# Side-chain replacements in a nanobody directed at an E3 ubiquitin-protein ligase

The target is an E3 ubiquitin-protein ligase from Pentatominae, possibly a single domain of it: MSQIVLKCRQCRKQLLDSTISPILSGHNSVLDAKSIIYPYCDNDCEDIINSLYLEETSFPEWILSSVDEAGWKKGKVKCPKCSARVGSFDFVSGRKCKCNENVLPPLHLIKSKVDFQLIETLD

The starting nanobody, numbered sequentially rather than by an antibody scheme, is: QVQLQESGGGLVQPGGSLRLSCAASGSISSLIFTGWYRQPPGKQREWVATITFKDRITYADSVKGRFAISRDNAKNTVYLQMNDLKPEDTAVYYCNAYKRGQMSWGQGTQVTVSS

Modelled complex:
């Protein structure tokens, strides 16, 4: 079984643990490490390639607090330690993926703003 | 898709109170959040209040301390208790609900605050 930890690229603060907060594609599928490194979409979906998405019911508390403060409208996701922008959210606009098959999850992290660490366990 | 229907609007004098209801066609316990917006005459729709699936509540500054949002899961209904009403609270009030990339809106209920 694999655990993915996302860290702020600027300050290395741990942002997310995939065993608590699953990492999603823009098509709402749970991503493993291979899918994050080698993303695939038949329709050249840039949001799939460049973004990591989170499910609302599993937001880590630091994200949930920020979304609450914004009234679940729209805003930026900033690292809780260094305030570097690592993503954004928009619950109002309802953006669709370029492939037009799915409405994108409203909150994403920008891949180039985070580092991921794969933690493998042998069972 | 969740269907929403507001009720409880009407004419009220300044300083008065109203309670709005928003009835949902499905279980509101499965919604990520529900809330209220309002559209004053000739203005854009503006946010009023939100309640989340974890019972976290937020209000617009203009209504804090006067309005209270609540939810009754057994009745699939969200409420907005509006107290100390002012003429500037005159608007069509809409409830909304969000689940998995879909925002649903009701038809609206008119609230008029006038002497």
């Amino acid at each position: 079984m694999s655990q993915i930890v996302l860290k702020c690229r600027q300050c290395r603060k741990q942002l997310l643990d995939s065993t608590i907060s699953p990492i999603l594609s823009g098509h709402n599928s749970v991503l493993d490490a291979k899918s994050i490194i080698y993303p695939y979409c038949d329709n050249d979906c840039e949001d799939i390639i460049n973004s990591l998405y989170l499910e609302e019911t599993s937001f880590p508390e630091w994200i949930l607090s920020s979304v609450d403060e914004a009234g679940w409208k729209k805003g930026k996701v900033k690292c809780p330690k260094c305030s570097a922008r690592v993503g954004s959210f928009d619950f109002v606009s309802g953006r669709k993926c370029k492939c037009n098959e799915n409405v994108l999850p409203p909150l994403h992290l920008i891949k180039s703003k985070v580092d991921f660490q794969l933690i493998e366990t042998l069972d | 898709q969740v269907q929403l229907q507001e009720s409880g609007g009407g004419l009220v004098q300044p300083g008065g109170s109203l309670r709005l209801s928003c009835a949902a066609s499905g279980s509101i316990s499965s919604l990520i959040f529900t809330g209220w917006y309002r559209q004053p005459p000739g203005k854009q729709r503006e946010w009023v209040a939100t309640i989340t699936f974890k019972d976290r509540i937020t209000y617009a500054d203009s209504v804090k301390g006067r309005f209270a949002i609540s939810r009754d899961n057994a009745k699939n209904t969200v409420y907005l208790q509006m107290n100390d009403l002012k003429p500037e609270d005159t608007a069509v009030y809409y409830c909304n609900a969000y689940k998995r990339g879909q925002m649903s809106w009701g038809q609206g209920t008119q609230v008029t605050v006038s002497s």

All structures and outcomes described here are computed predictions, and none has been examined by experiment.

## CDR1 and CDR2 opposite target Asp68 and Trp72

The first candidate carries Arg56Lys in the binder's CDR2, and its predicted binding places it above the starting design. Arginine forms salt bridges with target Glu61 and Asp68 and touches Leu64, whereas lysine merely rests against Asp68. Elsewhere, binder Phe53, Lys54 and Arg100 gain contacts with target Trp72, Leu64 and Glu55, respectively, which may outweigh the lost bridges. This candidate becomes the parent sequence, on which further replacements are made.

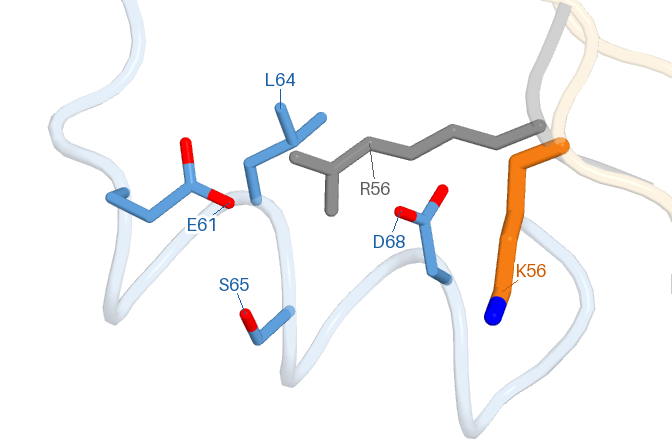
Arg56Lys near target Glu61, Leu64 and Asp68, with the old side chain gray, the new one orange and target residues blue. These views use one predicted model apiece and draw its polar contacts as dashes; the text counts only contacts that most of the models share.

The variant combining Phe33Leu in CDR1 with Phe53Leu in CDR2 is predicted to perform far worse than the parent sequence. Both phenylalanines lie against target Trp72, with Phe33 also meeting target Phe91 and Phe53 meeting Thr57. The variant cannot be placed reliably on the target, and neither replacement can be blamed individually.

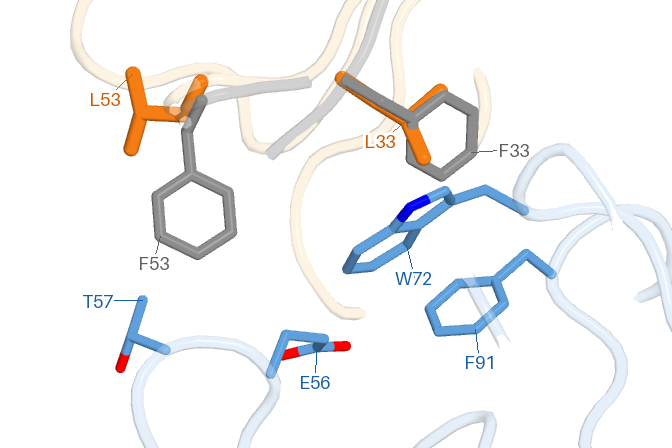
Phe33Leu and Phe53Leu, laid onto the parent's pose beside target Thr57, Trp72 and Phe91.

Phe33Ile counts as a gain in predicted binding and is carried forward. Isoleucine keeps the nonpolar contacts with target Trp72 and Phe91, so a ring appears unnecessary here. Among other shifts, binder Arg100 gains a hydrogen bond to the backbone of target Asn28, while binder Thr50 loses its bond to Gly71. These mixed changes leave the cause uncertain.

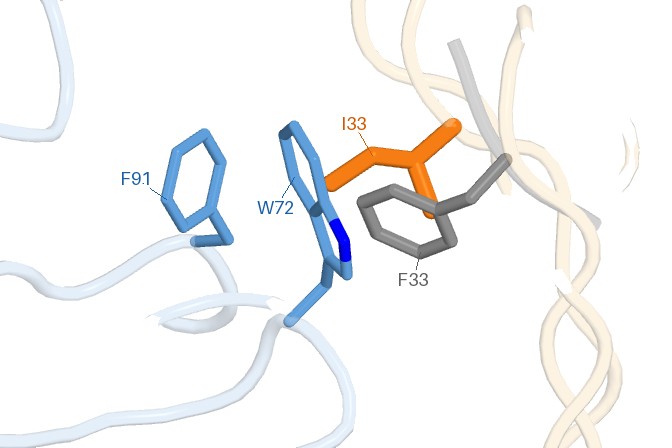
Phe33Ile beside target Trp72 and Phe91.

For Lys56Trp, the prediction is a probable loss of affinity, and lysine stays. Both side chains lie against target Asp68, but the bulky, neutral indole gains no further partner and gives up a positive charge that may suit this acidic neighbour.

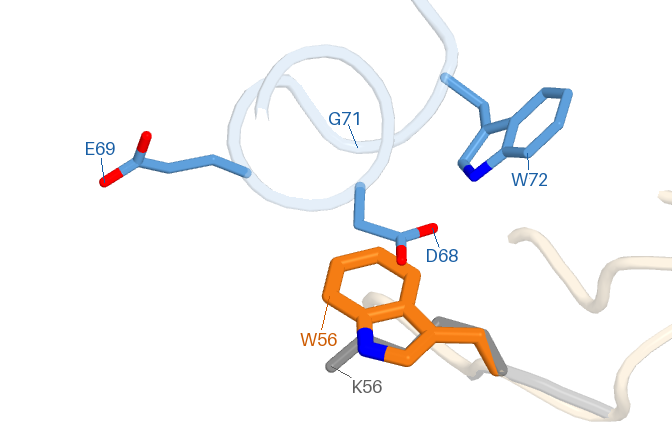
Lys56Trp with target Asp68, Glu69, Gly71 and Trp72.

## CDR3 and CDR2 around target Glu56, Phe91 and Asp68

Modelling places the CDR3 pair Tyr98Leu and Arg100Tyr far below the parent sequence. In the parent, Tyr98 hydrogen-bonds to target Glu56 and sits against Phe91 and Pro106, while Arg100 engages target Leu24 and Asn28 and forms a salt bridge with Glu55. No dependable binding arrangement emerges for the variant, plausibly because both sets of interactions are disturbed together.

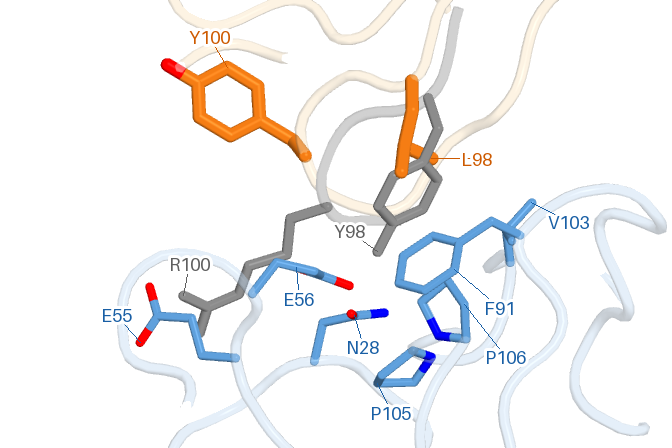
Tyr98Leu and Arg100Tyr, superimposed on the parent's pose near target Asn28, Glu55, Glu56 and Phe91.

The candidate with Phe53Trp in CDR2 and Met103Leu in CDR3 is predicted to bind better and becomes the parent sequence. Trp53 offers a larger ring to the same target residues, Thr57 and Trp72, and Leu103 adds target Val92 to methionine's contact with Gly94. Binder Thr50 also recovers its hydrogen bond to target Gly71. A closer nonpolar fit is plausible, although the replacements' contributions cannot be separated.

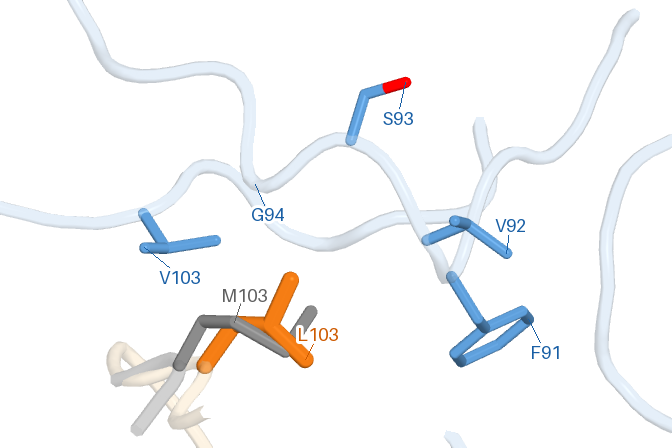
Met103Leu near target Phe91, Val92 and Gly94.

Tyr98Phe amounts to a large loss in predicted binding. The ring still meets target Glu56, Phe91 and Pro106, but without the hydroxyl it cannot donate a hydrogen bond to Glu56. So small a chemical change points to that bond as an important part of the interface.

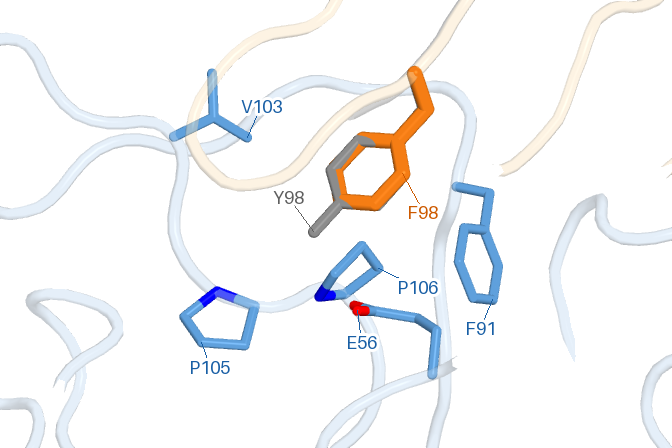
Tyr98Phe among target Glu56, Phe91 and Pro106.

Lys56Leu with Tyr98Trp probably lowers affinity greatly, according to the prediction. Leu56 scarcely reaches target Asp68. Trp98 retains a hydrogen bond to target Glu56 but exchanges Phe91 for Val103, and binder Gly101 loses its backbone bond to that valine. Either replacement may be responsible, but a bond to Glu56 is not enough to preserve this candidate's standing.

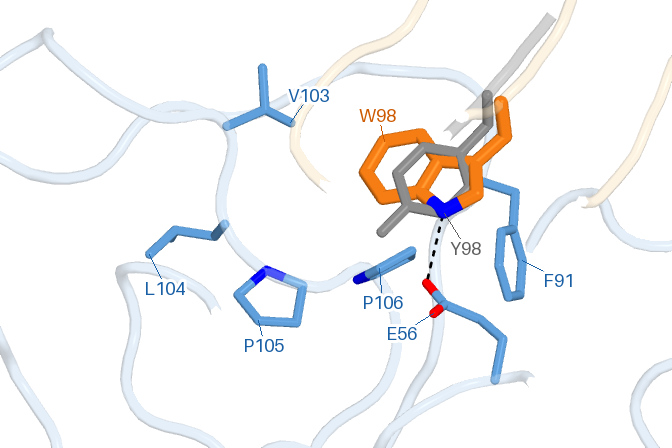
Tyr98Trp with target Glu56, Phe91, Val103 and Pro106.

The computed binding of Lys54Arg, in CDR2, is about level with that of the parent sequence, which is retained. Lysine only grazes target Leu64, whereas arginine forms a salt bridge with Asp68. The cost of stripping water from the charged groups may offset their attraction.

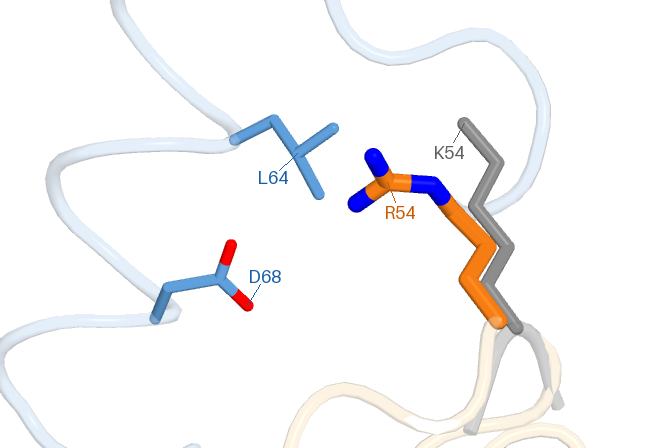
Lys54Arg beside target Leu64 and Asp68.

Against the target, the variant joining Ile32Phe in CDR1 to Tyr98Trp is expected to fare far worse. Position 32 keeps target Glu56 but trades Trp72 for Thr57. Trp98 touches target Val103 and Pro106 while losing Glu56 and Phe91, and binder Leu103 leaves Val92 and Gly94. The larger rings may fit poorly, though their effects are confounded.

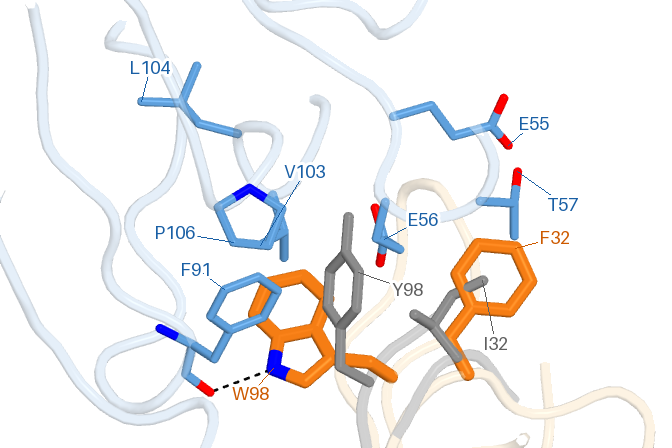
Ile32Phe and Tyr98Trp near target Glu56, Thr57, Val103 and Pro106.

Lys56Asn, combined with Gly101Tyr in CDR3, is a major setback for predicted binding. Asn56 hydrogen-bonds to target Asp68, and Tyr101 reaches target Asn28 and Pro105 while keeping the backbone bond to Val103. However, binder Tyr98, Arg100 and Leu103 lose packing against target Phe91, Asn28 and Val92, respectively. The new contacts may come at the expense of more useful ones.

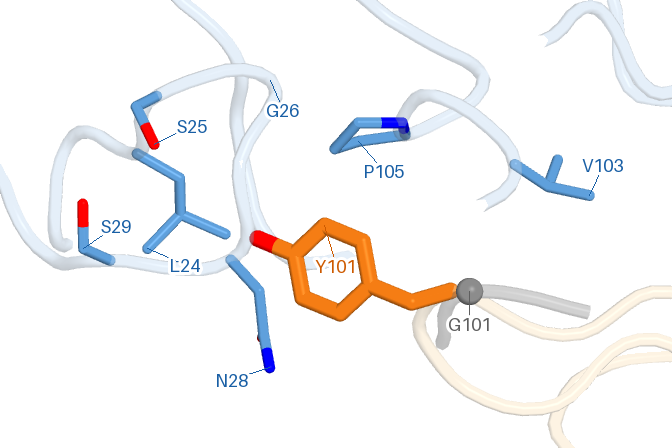
Gly101Tyr with target Leu24, Asn28, Val103 and Pro105.

## CDR2 and the surface around target Gly71 and Trp72

The expected effect of Trp53Ser with the CDR3 replacement Gln102Glu is a large drop in affinity. Trp53 covers target Thr57 and Trp72, whereas Gln102 makes only marginal contact with target Val103. The variant has no reliable modelled position, and the lost ring is the likelier cause, although this pair cannot establish that.

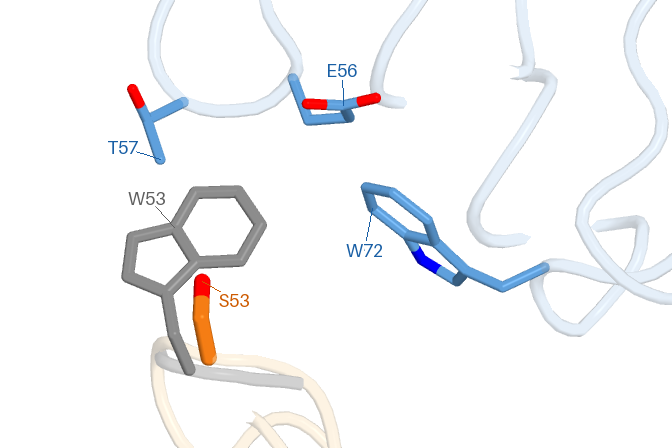
Trp53Ser, overlaid on the parent's pose beside target Glu56, Thr57 and Trp72.

Prediction places the reversion Lys56Arg far below the parent sequence. Arginine regains target Leu64 and a salt bridge with Asp68, where lysine simply makes contact. The contacts do not explain the loss, but it agrees with the earlier preference for lysine.

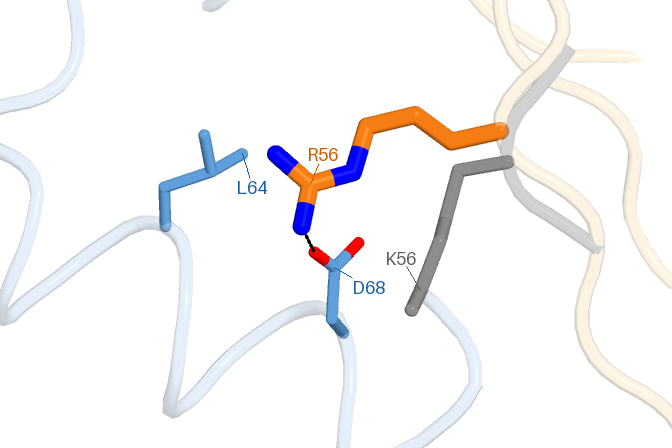
Lys56Arg beside target Leu64 and Asp68.

On its own, Trp53Ser is predicted to perform far worse than the parent sequence. Again no trustworthy complex is obtained, so serine is sufficient for the loss without Gln102Glu. A small polar group presumably cannot replace the broad surface that the indole presents to target Thr57 and Trp72.

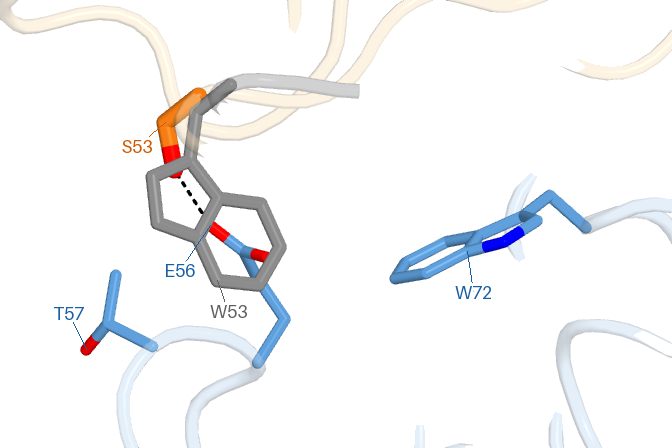
Trp53Ser with target Glu56, Thr57 and Trp72.

Thr50Ile, in CDR2, counts as a large loss in modelled binding. Isoleucine still touches target Trp72 but lacks the hydroxyl that bonds to the Gly71 backbone. Binder framework residue Trp47 also parts from Gly71, and CDR3 loses contacts with target Phe91 and Val92. The small polar threonine may therefore help to seat the wider interface.

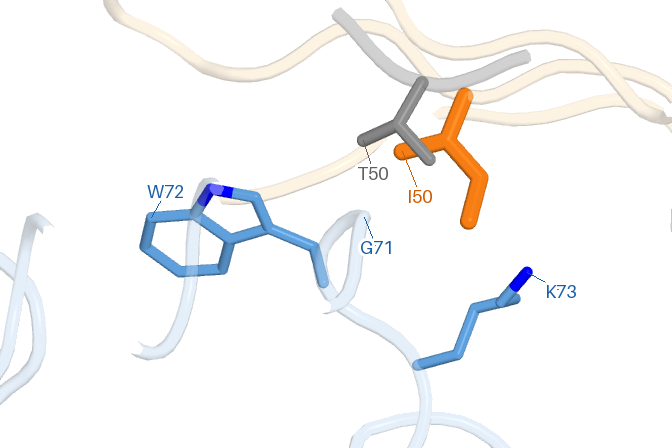
Thr50Ile near target Gly71, Trp72 and Lys73.

## CDR1 and CDR3 around target Phe91 and Val103

Ile33Thr with Leu103Arg probably brings a steep fall in affinity, as modelled. Thr33 keeps target Trp72 but loses Phe91. Arg103 hydrogen-bonds to the backbone of target Phe91 and keeps Val92 but leaves Gly94, while binder Gly101 loses its bond to target Val103. Polar groups may suit this nonpolar patch poorly, although neither replacement is isolated.

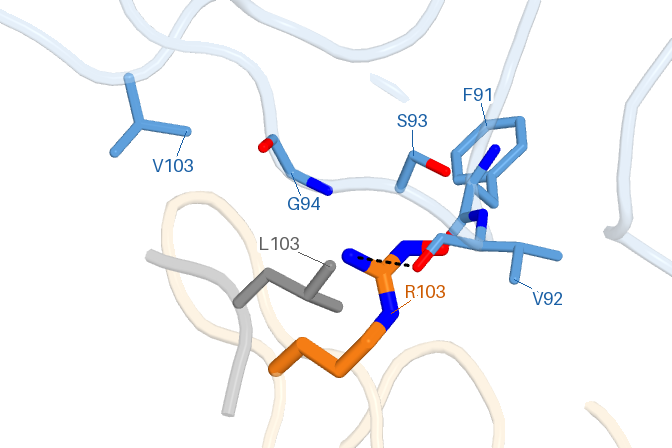
Leu103Arg with target Phe91, Val92, Gly94 and Val103.

Predicted binding places the CDR1 pair Ile33Phe and Thr34Val above the parent sequence, and both are carried forward. Phe33 meets target Trp72 and Phe91 as isoleucine does, and position 34 has no steady target contact before or after. Binder Thr50 adds packing against target Gly71, while Arg100 loses its salt bridge to target Glu55. Because isoleucine is favored in the earlier comparison, Val34 may act indirectly on the loop, but it is not examined alone.

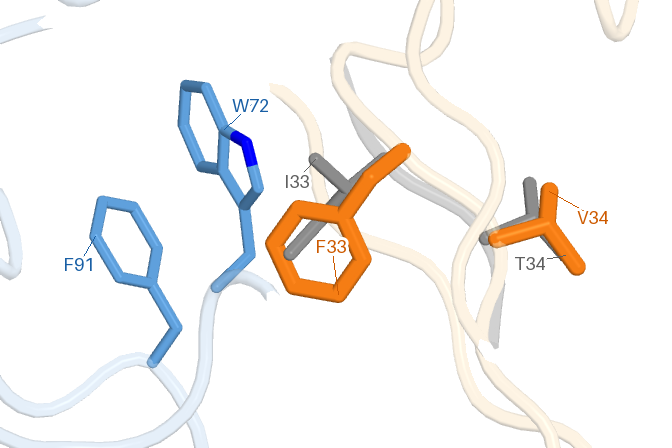
Ile33Phe and Thr34Val with target Trp72 and Phe91.

The Phe33Val variant is expected to perform about on par with the new parent sequence, so phenylalanine stays. Valine keeps target Trp72 but no longer reaches Phe91. Binder Tyr37 now touches target Val92, and Arg100 regains its bridge to target Glu55, which may compensate.

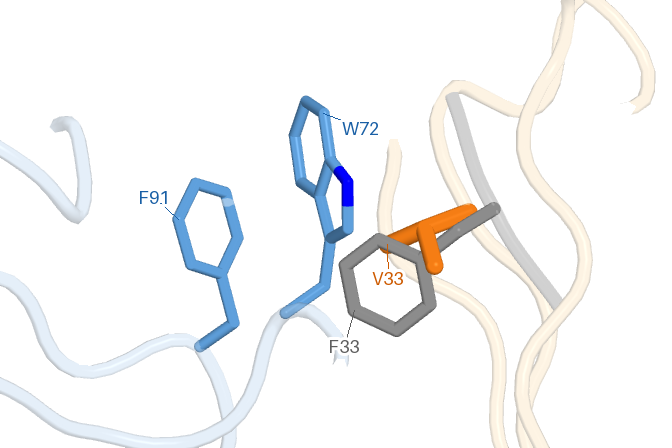
Phe33Val beside target Trp72 and Phe91.

Gly101Phe, in CDR3, represents a loss in predicted binding and is not retained. The ring contacts target Leu24, Asn28, Pro105 and Pro106, but the backbone bond to target Val103 disappears. Binder Arg100 also loses Leu24 and Asn28, suggesting that the added ring displaces its neighbour.

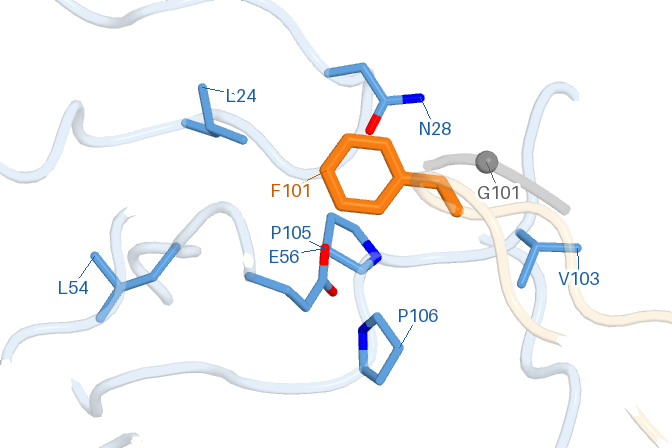
Gly101Phe among target Leu24, Asn28, Val103, Pro105 and Pro106.

## The interface as a whole

The best design carries Thr34Val, Phe53Trp, Arg56Lys and Met103Leu, with position 33 restored to phenylalanine, and is predicted to bind far better than the starting nanobody.

Its sequence is: QVQLQESGGGLVQPGGSLRLSCAASGSISSLIFVGWYRQPPGKQREWVATITWKDKITYADSVKGRFAISRDNAKNTVYLQMNDLKPEDTAVYYCNAYKRGQLSWGQGTQVTVSS

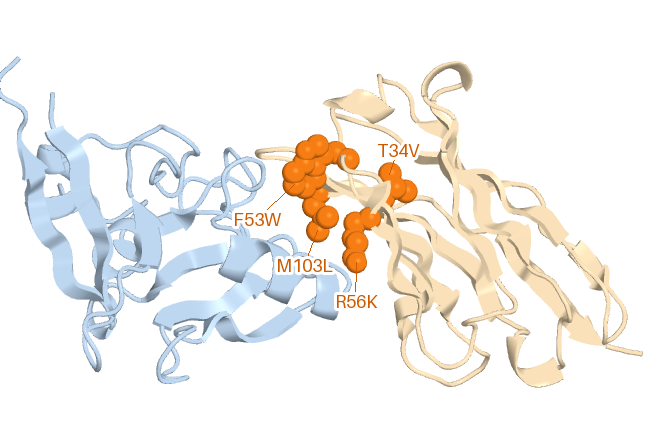
The final complex, with the target pale blue, the binder pale orange and side chains that differ from the start as orange spheres.

The predictions favor a binder that covers target Trp72 and Phe91 with nonpolar side chains and secures them with well-placed hydrogen bonds. On the binder, this means Tyr98 for its ring and its hydroxyl bond to target Glu56, Thr50 for its bond to the Gly71 backbone, and a large aromatic residue at position 53. Position 33 accepts phenylalanine, isoleucine or valine, depending on context, and lysine is the preferred residue among those tried at position 56. Ile32, Val34, Arg100 and Leu103 belong to the favored arrangement, although the evidence for each comes from paired replacements.

The predictions disfavor removing the hydroxyl at binder position 50 or 98, shrinking position 53, and placing a bulky ring at Gly101, whose backbone pairs with target Val103. Less certainly, they disfavor polar residues at binder positions 33 and 103. They also give no reason to pursue salt bridges with target Asp68, since arginine forms one from either position 54 or 56 without improving predicted binding.